Target, a blue (type 1) copper domain-containing protein from Salarchaeum, or possibly one domain of it: MDRRQFLRTAGVGSVAALAGCAGGTNVTVTSLPPETVLVKVAPDGGYKFSPDTLTIEAGTTVIWKWFDGGHNVVPDGIPAESDWKGHEEWEGPGFEHQHTFTVPGDYHYICVPHENLGMVGDITVVEE

Starting binder, a nanobody (VHH): QVKLEESGGGSVQTGGSLRLTCAASGRTISDYLMGWFRQAPGKEREFVSGISKSGTPTGYADSVKGRFTISRDNAKNTVDLQMNSLKPEDTAIYYCAAMVIRRRGNGQDYEMYWGQGTQVTVSS

The two are predicted to dock like this:
């Protein structure tokens, strides 16, 4: 196992590759535990999740980290068996939300105030 | 339906203070997430602060942290923004916002309401 031991899913970028995209905030991204993926909320003050599309294996933990304020992570079309509630509060920079995805399927989520500006995300959870 | 009306805006010198109040009508705001946003001329509307249903502040924009304080009074059906140490960069129209999310299986409905805005002008 090489540098990918903490990145179990194909097609998911390294946290190190995304760490340089933060702008306008002093949010620091450190190393992630194995089987963990980072999604940046509003990097550089943009109305986006980065990455906005993921494919992960069941058992993967996703951490959303806020780089700018006024955003939430709200499930909007997820498998019926999933217990993911998201995080509805409008949070400021530095906040983190995490969820470990155990139910295979397609997950759509949004930032409610910015959905019409394209601030949405998709996660496909596949069986191991 | 929720209607939101902001008050307390005006002109103030740099270093001054203002207190904005958002009065809600139509429904109680106890079930709603509340917040303040602002829009300066030529810029997109930006987040200022949010507050949970129970009255705990959930976030502040970096540009206002330590200077602004959000609070709510569910009995009076109001949300306030205390703005201290005002700077010319705080000049904007300030909007109150209310949101509630209702979950329905794999999908969900949400309601989001905006006030008409109140002008804050900070002179040098």
């Amino acid at each position: 196992m090489d540098r990918r031991q903490f990145l179990r899913t194909a097609g998911v970028g390294s946290v190190a590759a995304l760490a340089g995209c933060a702008g306008g905030t002093n949010v620091t991204v450190t190393s992630l535990p194995p089987e963990t993926v980072l999604v940046k909320v509003a990097p550089d003050g943009g109305y986006k999740f980065s990455p906005d599309t993921l494919t992960i294996e069941a058992g993967t933990t996703v951490i959303w980290k806020w780089f700018d304020g006024g955003h939430n992570v709200v499930p909007d079309g997820i498998p019926a068996e999933s217990d993911w509630k998201g995080h509805e509060e409008w949070e400021g920079p530095g906040f983190e939300h995490q969820h470990t995805f155990t139910v295979p399927g397609d997950y759509h989520y949004i930032c409610v105030p910015h959905e019409n500006l394209g601030m949405v995300g998709d996660i496909t959870v596949v069986e191991e | 339906q929720v209607k939101l009306e902001e008050s307390g805006g005006g002109s103030v010198q740099t270093g001054g203070s203002l207190r904005l109040t958002c009065a809600a009508s139509g429904r109680t705001i106890s079930d709603y997430l509340m917040g303040w946003f602002r829009q300066a001329p030529g810029k997109e509307r930006e987040f200022v602060s949010g507050i949970s249903k129970s009255g705990t502040p959930t976030g502040y924009a970096d540009s206002v942290k330590g200077r602004f304080t959000i609070s709510r009074d569910n009995a009076k059906n109001t949300v306030d923004l205390q703005m201290n140490s005002l700077k010319p960069e705080d000049t904007a129209i300030y909007y109150c916002a209310a949101m509630v999310i209702r979950r329905r299986g794999n999908g969900q409905d949400y309601e989001m309401y905006w006030g008409q805005g109140t002008q804050v002008t900070v002179s040098s």

The site is made mostly of loops and strands. Target Trp90 lies against binder Phe37, Phe47, Ala97, Met99 and Met112, with the acidic target residues Glu88 and Glu89 beside it. The binder's CDR3 also reaches target Val74, Ile78, Ile110, Val112 and Glu115, while its framework meets target Tyr47, Gly69 and Gly70.

All structures and binding effects here come from modelling, so none should be taken as an experimental result. Numbering runs sequentially along each chain, with no antibody scheme. Each trial puts substitutions into the current lead, initially the starting binder, and is compared with it.

Trial 1 makes T58V in CDR2, and predicted affinity is lower. Binder Thr58 rests against target Glu89 and hydrogen bonds to the backbone of Trp90. Valine has nearly the same shape but no hydroxyl, and it only grazes target Trp90 and Glu91. The missing hydrogen bond is the likely cost, and Thr58 stays.

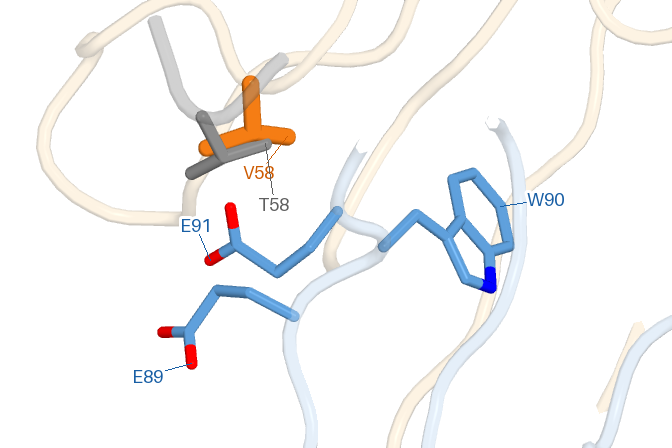
T58V beside target Glu89, Trp90 and Glu91, with the old side chain in gray, the new one in orange and target residues in blue. Throughout, dashed lines are the polar contacts of just the one model drawn; the description keeps to bonds found in a majority of the models.

Trial 2 combines T58I in CDR2 with I101V and Y110Q in CDR3, giving lower predicted affinity. Isoleucine at 58, like valine, cannot bond to the target backbone. Binder Val101 keeps the contacts with target Val74 and Glu88. Binder Gln110 still lies against target Ile110 and Val112, but hydrogen bonds to Asp76 where tyrosine bonded to Glu115. The loss at 58 fits trial 1, though the other substitutions may contribute. None is kept.

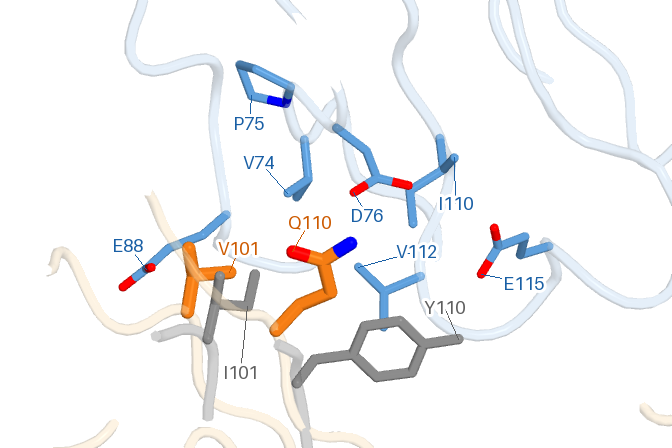
Y110Q and I101V with target Val74, Asp76, Glu88, Ile110, Val112 and Glu115.

In trial 3, S52Y in CDR2 leaves predicted affinity much lower. Binder Ser52 only brushes target Glu89, and the tyrosine variant cannot be placed reliably on the target. There are therefore no new contacts to interpret, though a large ring may not fit here. Serine is retained.

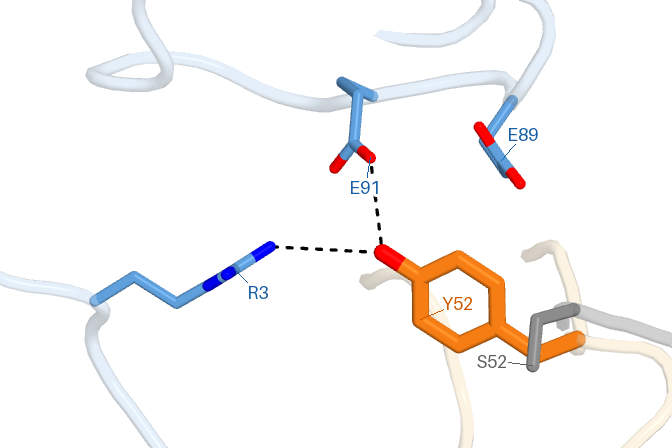
S52Y with target Arg3, Glu89 and Glu91.

Trial 4 makes L33I in CDR1, and predicted affinity is higher. Leucine lies against target Glu88 and Glu89, while isoleucine keeps both and also reaches Trp90. Binder Met112 gains contact with target Val112 as well. Moving the branch closer to the backbone seems to fit the same nonpolar bulk more snugly against the tryptophan. This variant becomes the current lead.

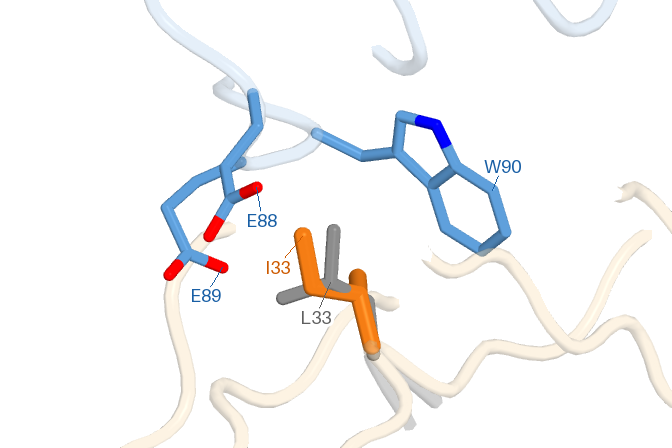
L33I with target Glu88, Glu89 and Trp90.

With M99N, R103Y and Q108V, all in CDR3, trial 5 has higher predicted affinity. Binder Asn99 gives up methionine's contact with target Glu88, stays against Trp90 and Val112, and adds hydrogen bonds to Asn72 and Trp90. Binder Tyr103 hydrogen bonds to target Glu88, whereas arginine lay against Lys85, a like charge. Binder Gln108 only skimmed target Pro75, but Val108 settles against Val74 and Asp76 and bonds to Asp76 through its backbone.

Binder Asn106 also gains a backbone-to-backbone hydrogen bond with target Gly77. The loop appears better matched to the target's polar groups, although the gain cannot be assigned to one substitution. All three pass into the current lead.

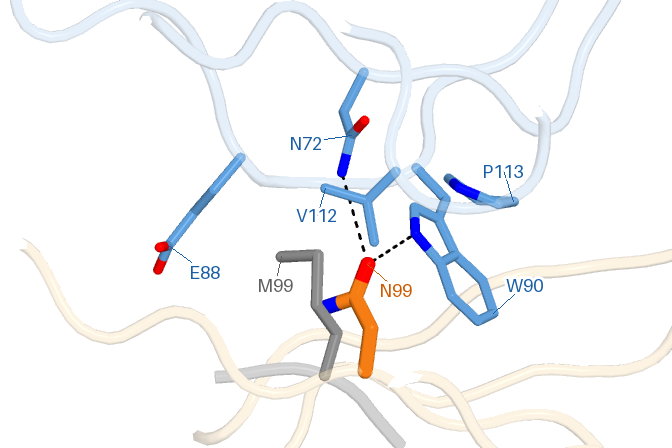
M99N with target Asn72, Glu88, Trp90, Val112 and Pro113.

Trial 6 introduces I101F and M112F in CDR3, and predicted affinity is far lower. Binder Phe101 keeps isoleucine's contacts with target Val74 and Val112 and adds Glu88. Binder Phe112 meets target Trp90, Val112 and Pro113, as methionine did. However, binder Asn99 loses its hydrogen bonds to target Asn72 and Trp90, and binder Val108 loses its bond to Asp76. One or both rings may push the loop out of position, and neither is kept.

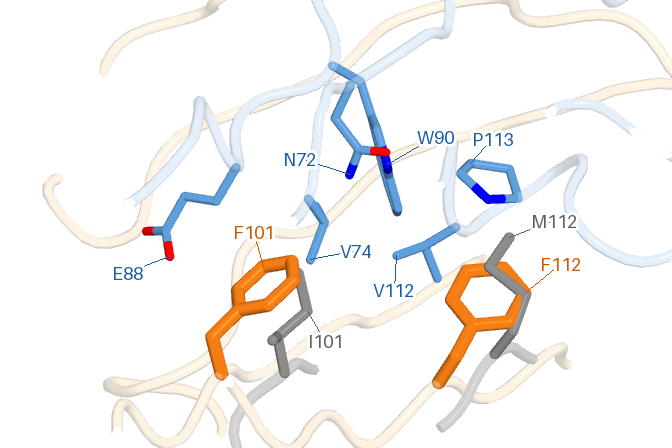
I101F and M112F with target Asn72, Val74, Glu88, Trp90, Val112 and Pro113.

For G35E in CDR1 together with A97I in CDR3, trial 7, predicted affinity is much lower. In the current lead, binder Gly35 lightly touches target Trp90 and binder Ala97 sits against it. The variant yields no dependable bound structure. Larger side chains could crowd the tryptophan, and glutamate may bury a charge, but both explanations are inferences. The small residues remain.

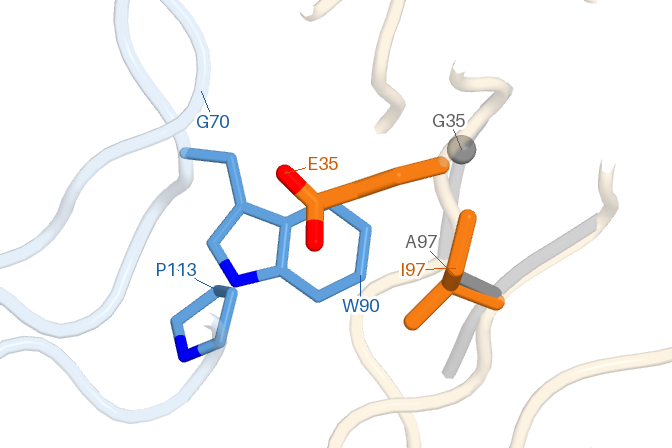
G35E and A97I, laid onto the earlier design's pose, with target Gly70, Trp90 and Pro113.

Trial 8 makes A97G, Y103E and N106D in CDR3, with far lower predicted affinity. Without alanine's methyl group, binder Gly97 hardly reaches target Trp90. Binder Glu103 loses tyrosine's hydrogen bond to target Glu88 and only grazes Lys85. Binder Asp106 keeps the backbone pairing with target Gly77 and Ile78, but loses asparagine's packing against Ile78 and its additional bond to that residue's backbone.

Aspartate lacks the amide that can donate such a bond, and added negative charge may suit this acidic surface poorly. The three effects cannot be separated, and the set is dropped.

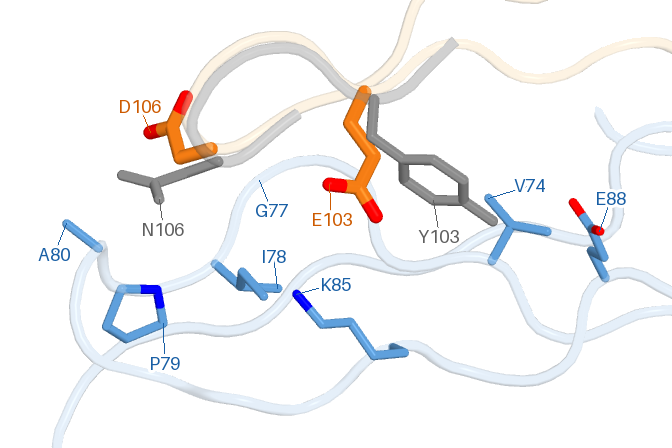
N106D and Y103E with target Gly77, Ile78, Lys85 and Glu88.

G59E in CDR2 gives lower predicted affinity in trial 9. Glycine makes only glancing contact with target Trp90 and Gly92, whereas glutamate lies against Glu91 and Gly92. Binder Tyr103 also shifts its hydrogen bond from target Glu88 to the backbone of Lys85. Placing one acid beside another may outweigh the added contact, and Gly59 stays.

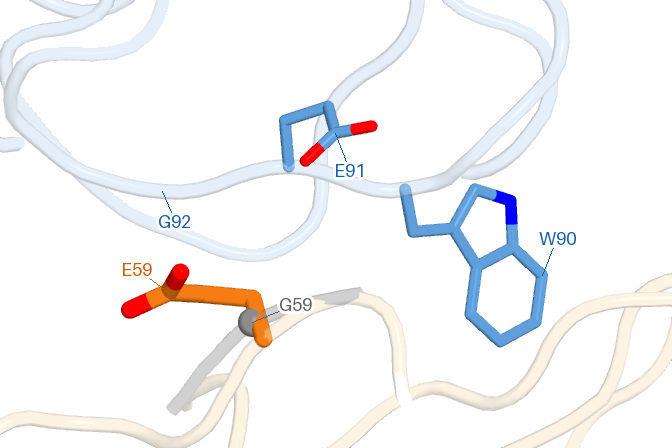
G59E with target Trp90, Glu91 and Gly92.

Trial 10 pairs K53H in CDR2 with Y103R in CDR3, and predicted affinity is essentially unchanged. Binder His53 loses lysine's salt bridge to target Glu88 and only brushes Glu89. The restored Arg103 loses tyrosine's hydrogen bond to Glu88 and makes faint contact with target Lys85. The contacts alone do not explain why this costs so little, though bonds to Glu88 may be worth little in competition with water. The current lead stands.

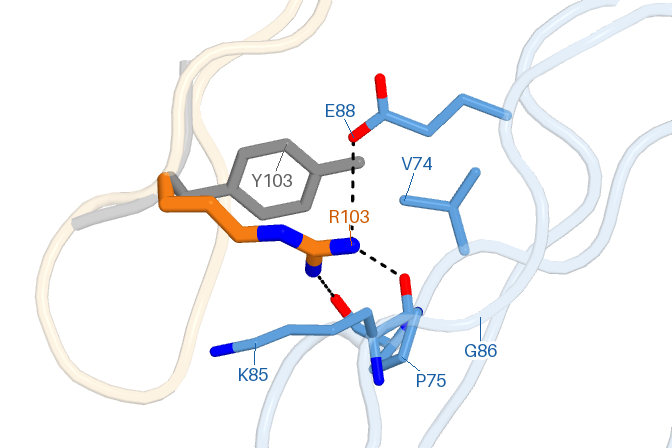
Y103R with target Val74, Pro75, Lys85 and Glu88.

Trial 11 makes I101L and Y110E in CDR3, and predicted affinity is lower. Binder Leu101 keeps contact with target Val74 but not Val112. Binder Glu110 still meets target Val112, but loses Ile110 and replaces tyrosine's hydrogen bond to Glu115 with a close approach of like charges. Binder Asn99 also loses its hydrogen bonds. Repulsion and looser packing are both plausible causes, and neither substitution is adopted.

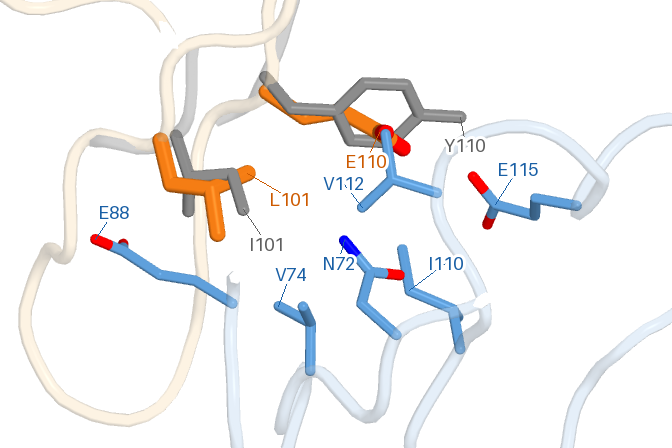
Y110E and I101L with target Val74, Ile110, Val112 and Glu115.

The CDR3 substitutions N99S, N106D and Y110F give trial 12 lower predicted affinity. Binder Ser99 still touches target Trp90, but lacks asparagine's hydrogen bonds and its contact with Val112. Binder Asp106 loses its hold on target Ile78 and only skims Gly77. Binder Phe110 stays against target Ile110 and Val112, but has no hydroxyl to offer Glu115. Each position gives up hydrogen bonding, so any of them could account for the result. The current lead is unchanged.

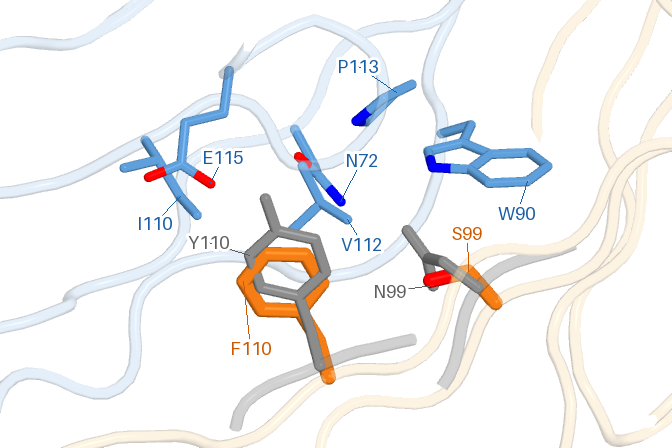
Y110F and N99S with target Asn72, Trp90, Ile110, Val112 and Glu115.

In trial 13, V100R and G107R in CDR3 bring higher predicted affinity. Binder position 100 makes no lasting contact with the target as either valine or arginine. Binder Gly107 scarcely meets target Asp76 and Gly77, whereas arginine lies along both and hydrogen bonds to the Asp76 backbone. Binder Tyr103 moves from target Glu88 to Pro75, resting against it and bonding to its backbone. Binder Asn99 loses its bond to target Trp90, and binder Ile33 its contact with Glu88.

The new contacts point to Arg107, but either arginine could help by adding positive charge near an acidic surface. Both join the current lead.

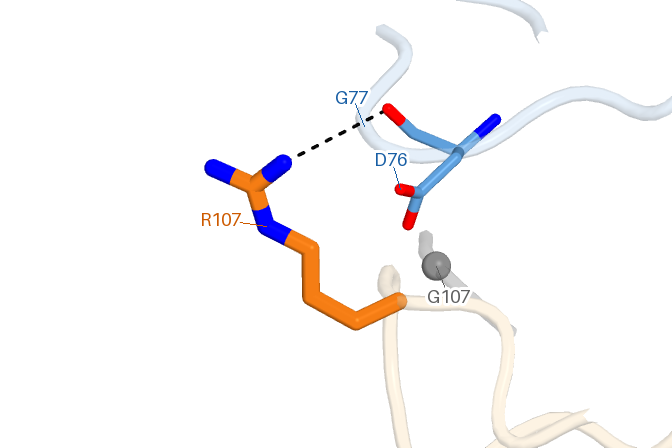
G107R with target Asp76 and Gly77.

Trial 14 combines G35A in CDR1, T58G in CDR2 and Y110W in CDR3, and predicted affinity is much lower. Binder Ala35 makes firmer contact with target Trp90 than glycine did. Binder Gly58, however, loses threonine's contact with target Glu89 and its bond to the Trp90 backbone. Binder Trp110 keeps target Val112 but loses Ile110 and the bond to Glu115, and binder Asn99 lets go of target Asn72. The losses at 58 and 110 echo earlier trials, while the effect of Ala35 alone is unknown. None is carried forward.

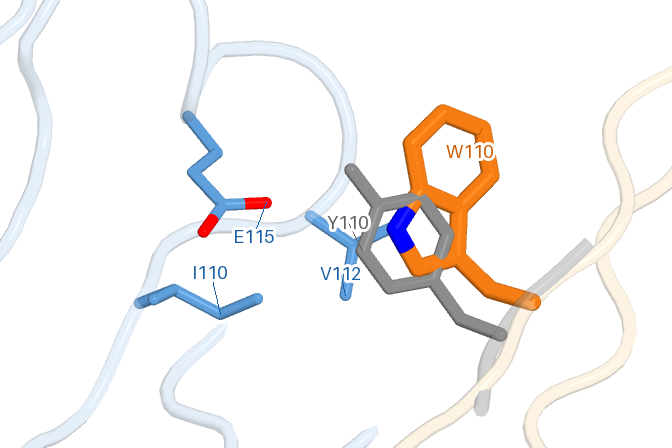
Y110W with target Ile110, Val112 and Glu115.

With S52P in CDR2, trial 15 shows far lower predicted affinity. Proline sits more closely against target Glu89 than serine, but binder Thr58 loses both its contact with Glu89 and its hydrogen bond to the Trp90 backbone. The rigid ring may reshape CDR2, and contacts gained by binder Ile33, Asn99 and Ile101 do not appear to compensate. Ser52 stays.

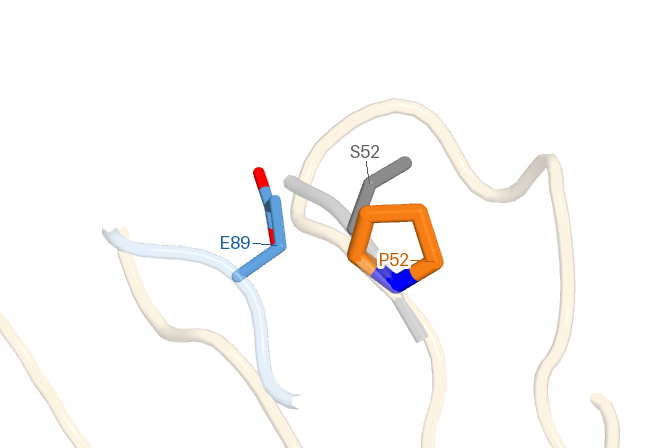
S52P with target Glu89.

The best design overall comes from trial 13 and carries L33I, M99N, V100R, R103Y, G107R and Q108V. Its predicted affinity is far higher than that of the starting binder, and its interface is modelled with confidence.

Final binder: QVKLEESGGGSVQTGGSLRLTCAASGRTISDYIMGWFRQAPGKEREFVSGISKSGTPTGYADSVKGRFTISRDNAKNTVDLQMNSLKPEDTAIYYCAANRIRYRGNRVDYEMYWGQGTQVTVSS

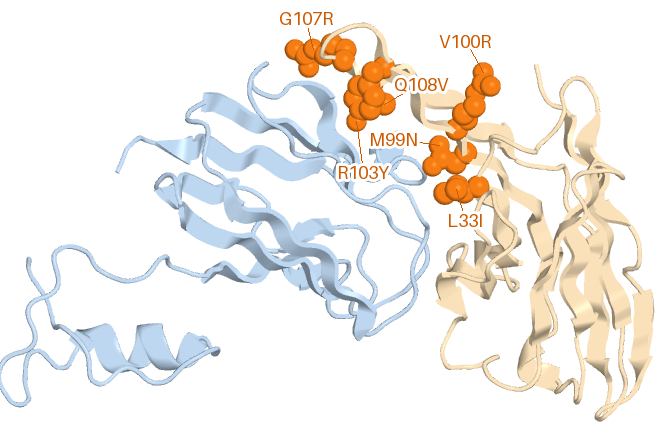
The whole final complex, with the target in pale blue, the binder in pale orange and side chains that differ from the start as orange spheres.

For this target, the predictions favor a close fit around Trp90, supplied by binder Ile33, Phe37, Phe47, Ala97, Asn99 and Met112. They favor threonine at binder position 58, whose hydroxyl can reach the Trp90 backbone, supported by serine at 52. Several positions were changed only in combination, so their preferences are less certain. Among these are an amide at binder 99 for target Asn72, an aliphatic side chain at 101 for Val74, and tyrosine at 110 to cover Ile110 and Val112 while bonding to Glu115.

Along target Pro75 to Ile78, the predictions favor hydrogen bonds, largely to the backbone, together with packing from binder Tyr103, Asn106, Arg107 and Val108. Bonds to target Glu88 appear more dispensable. The changes to avoid are new acidic side chains near the target's own, extra bulk around Trp90, tyrosine or proline at binder position 52, and loss of the hydroxyls at 58 and 110.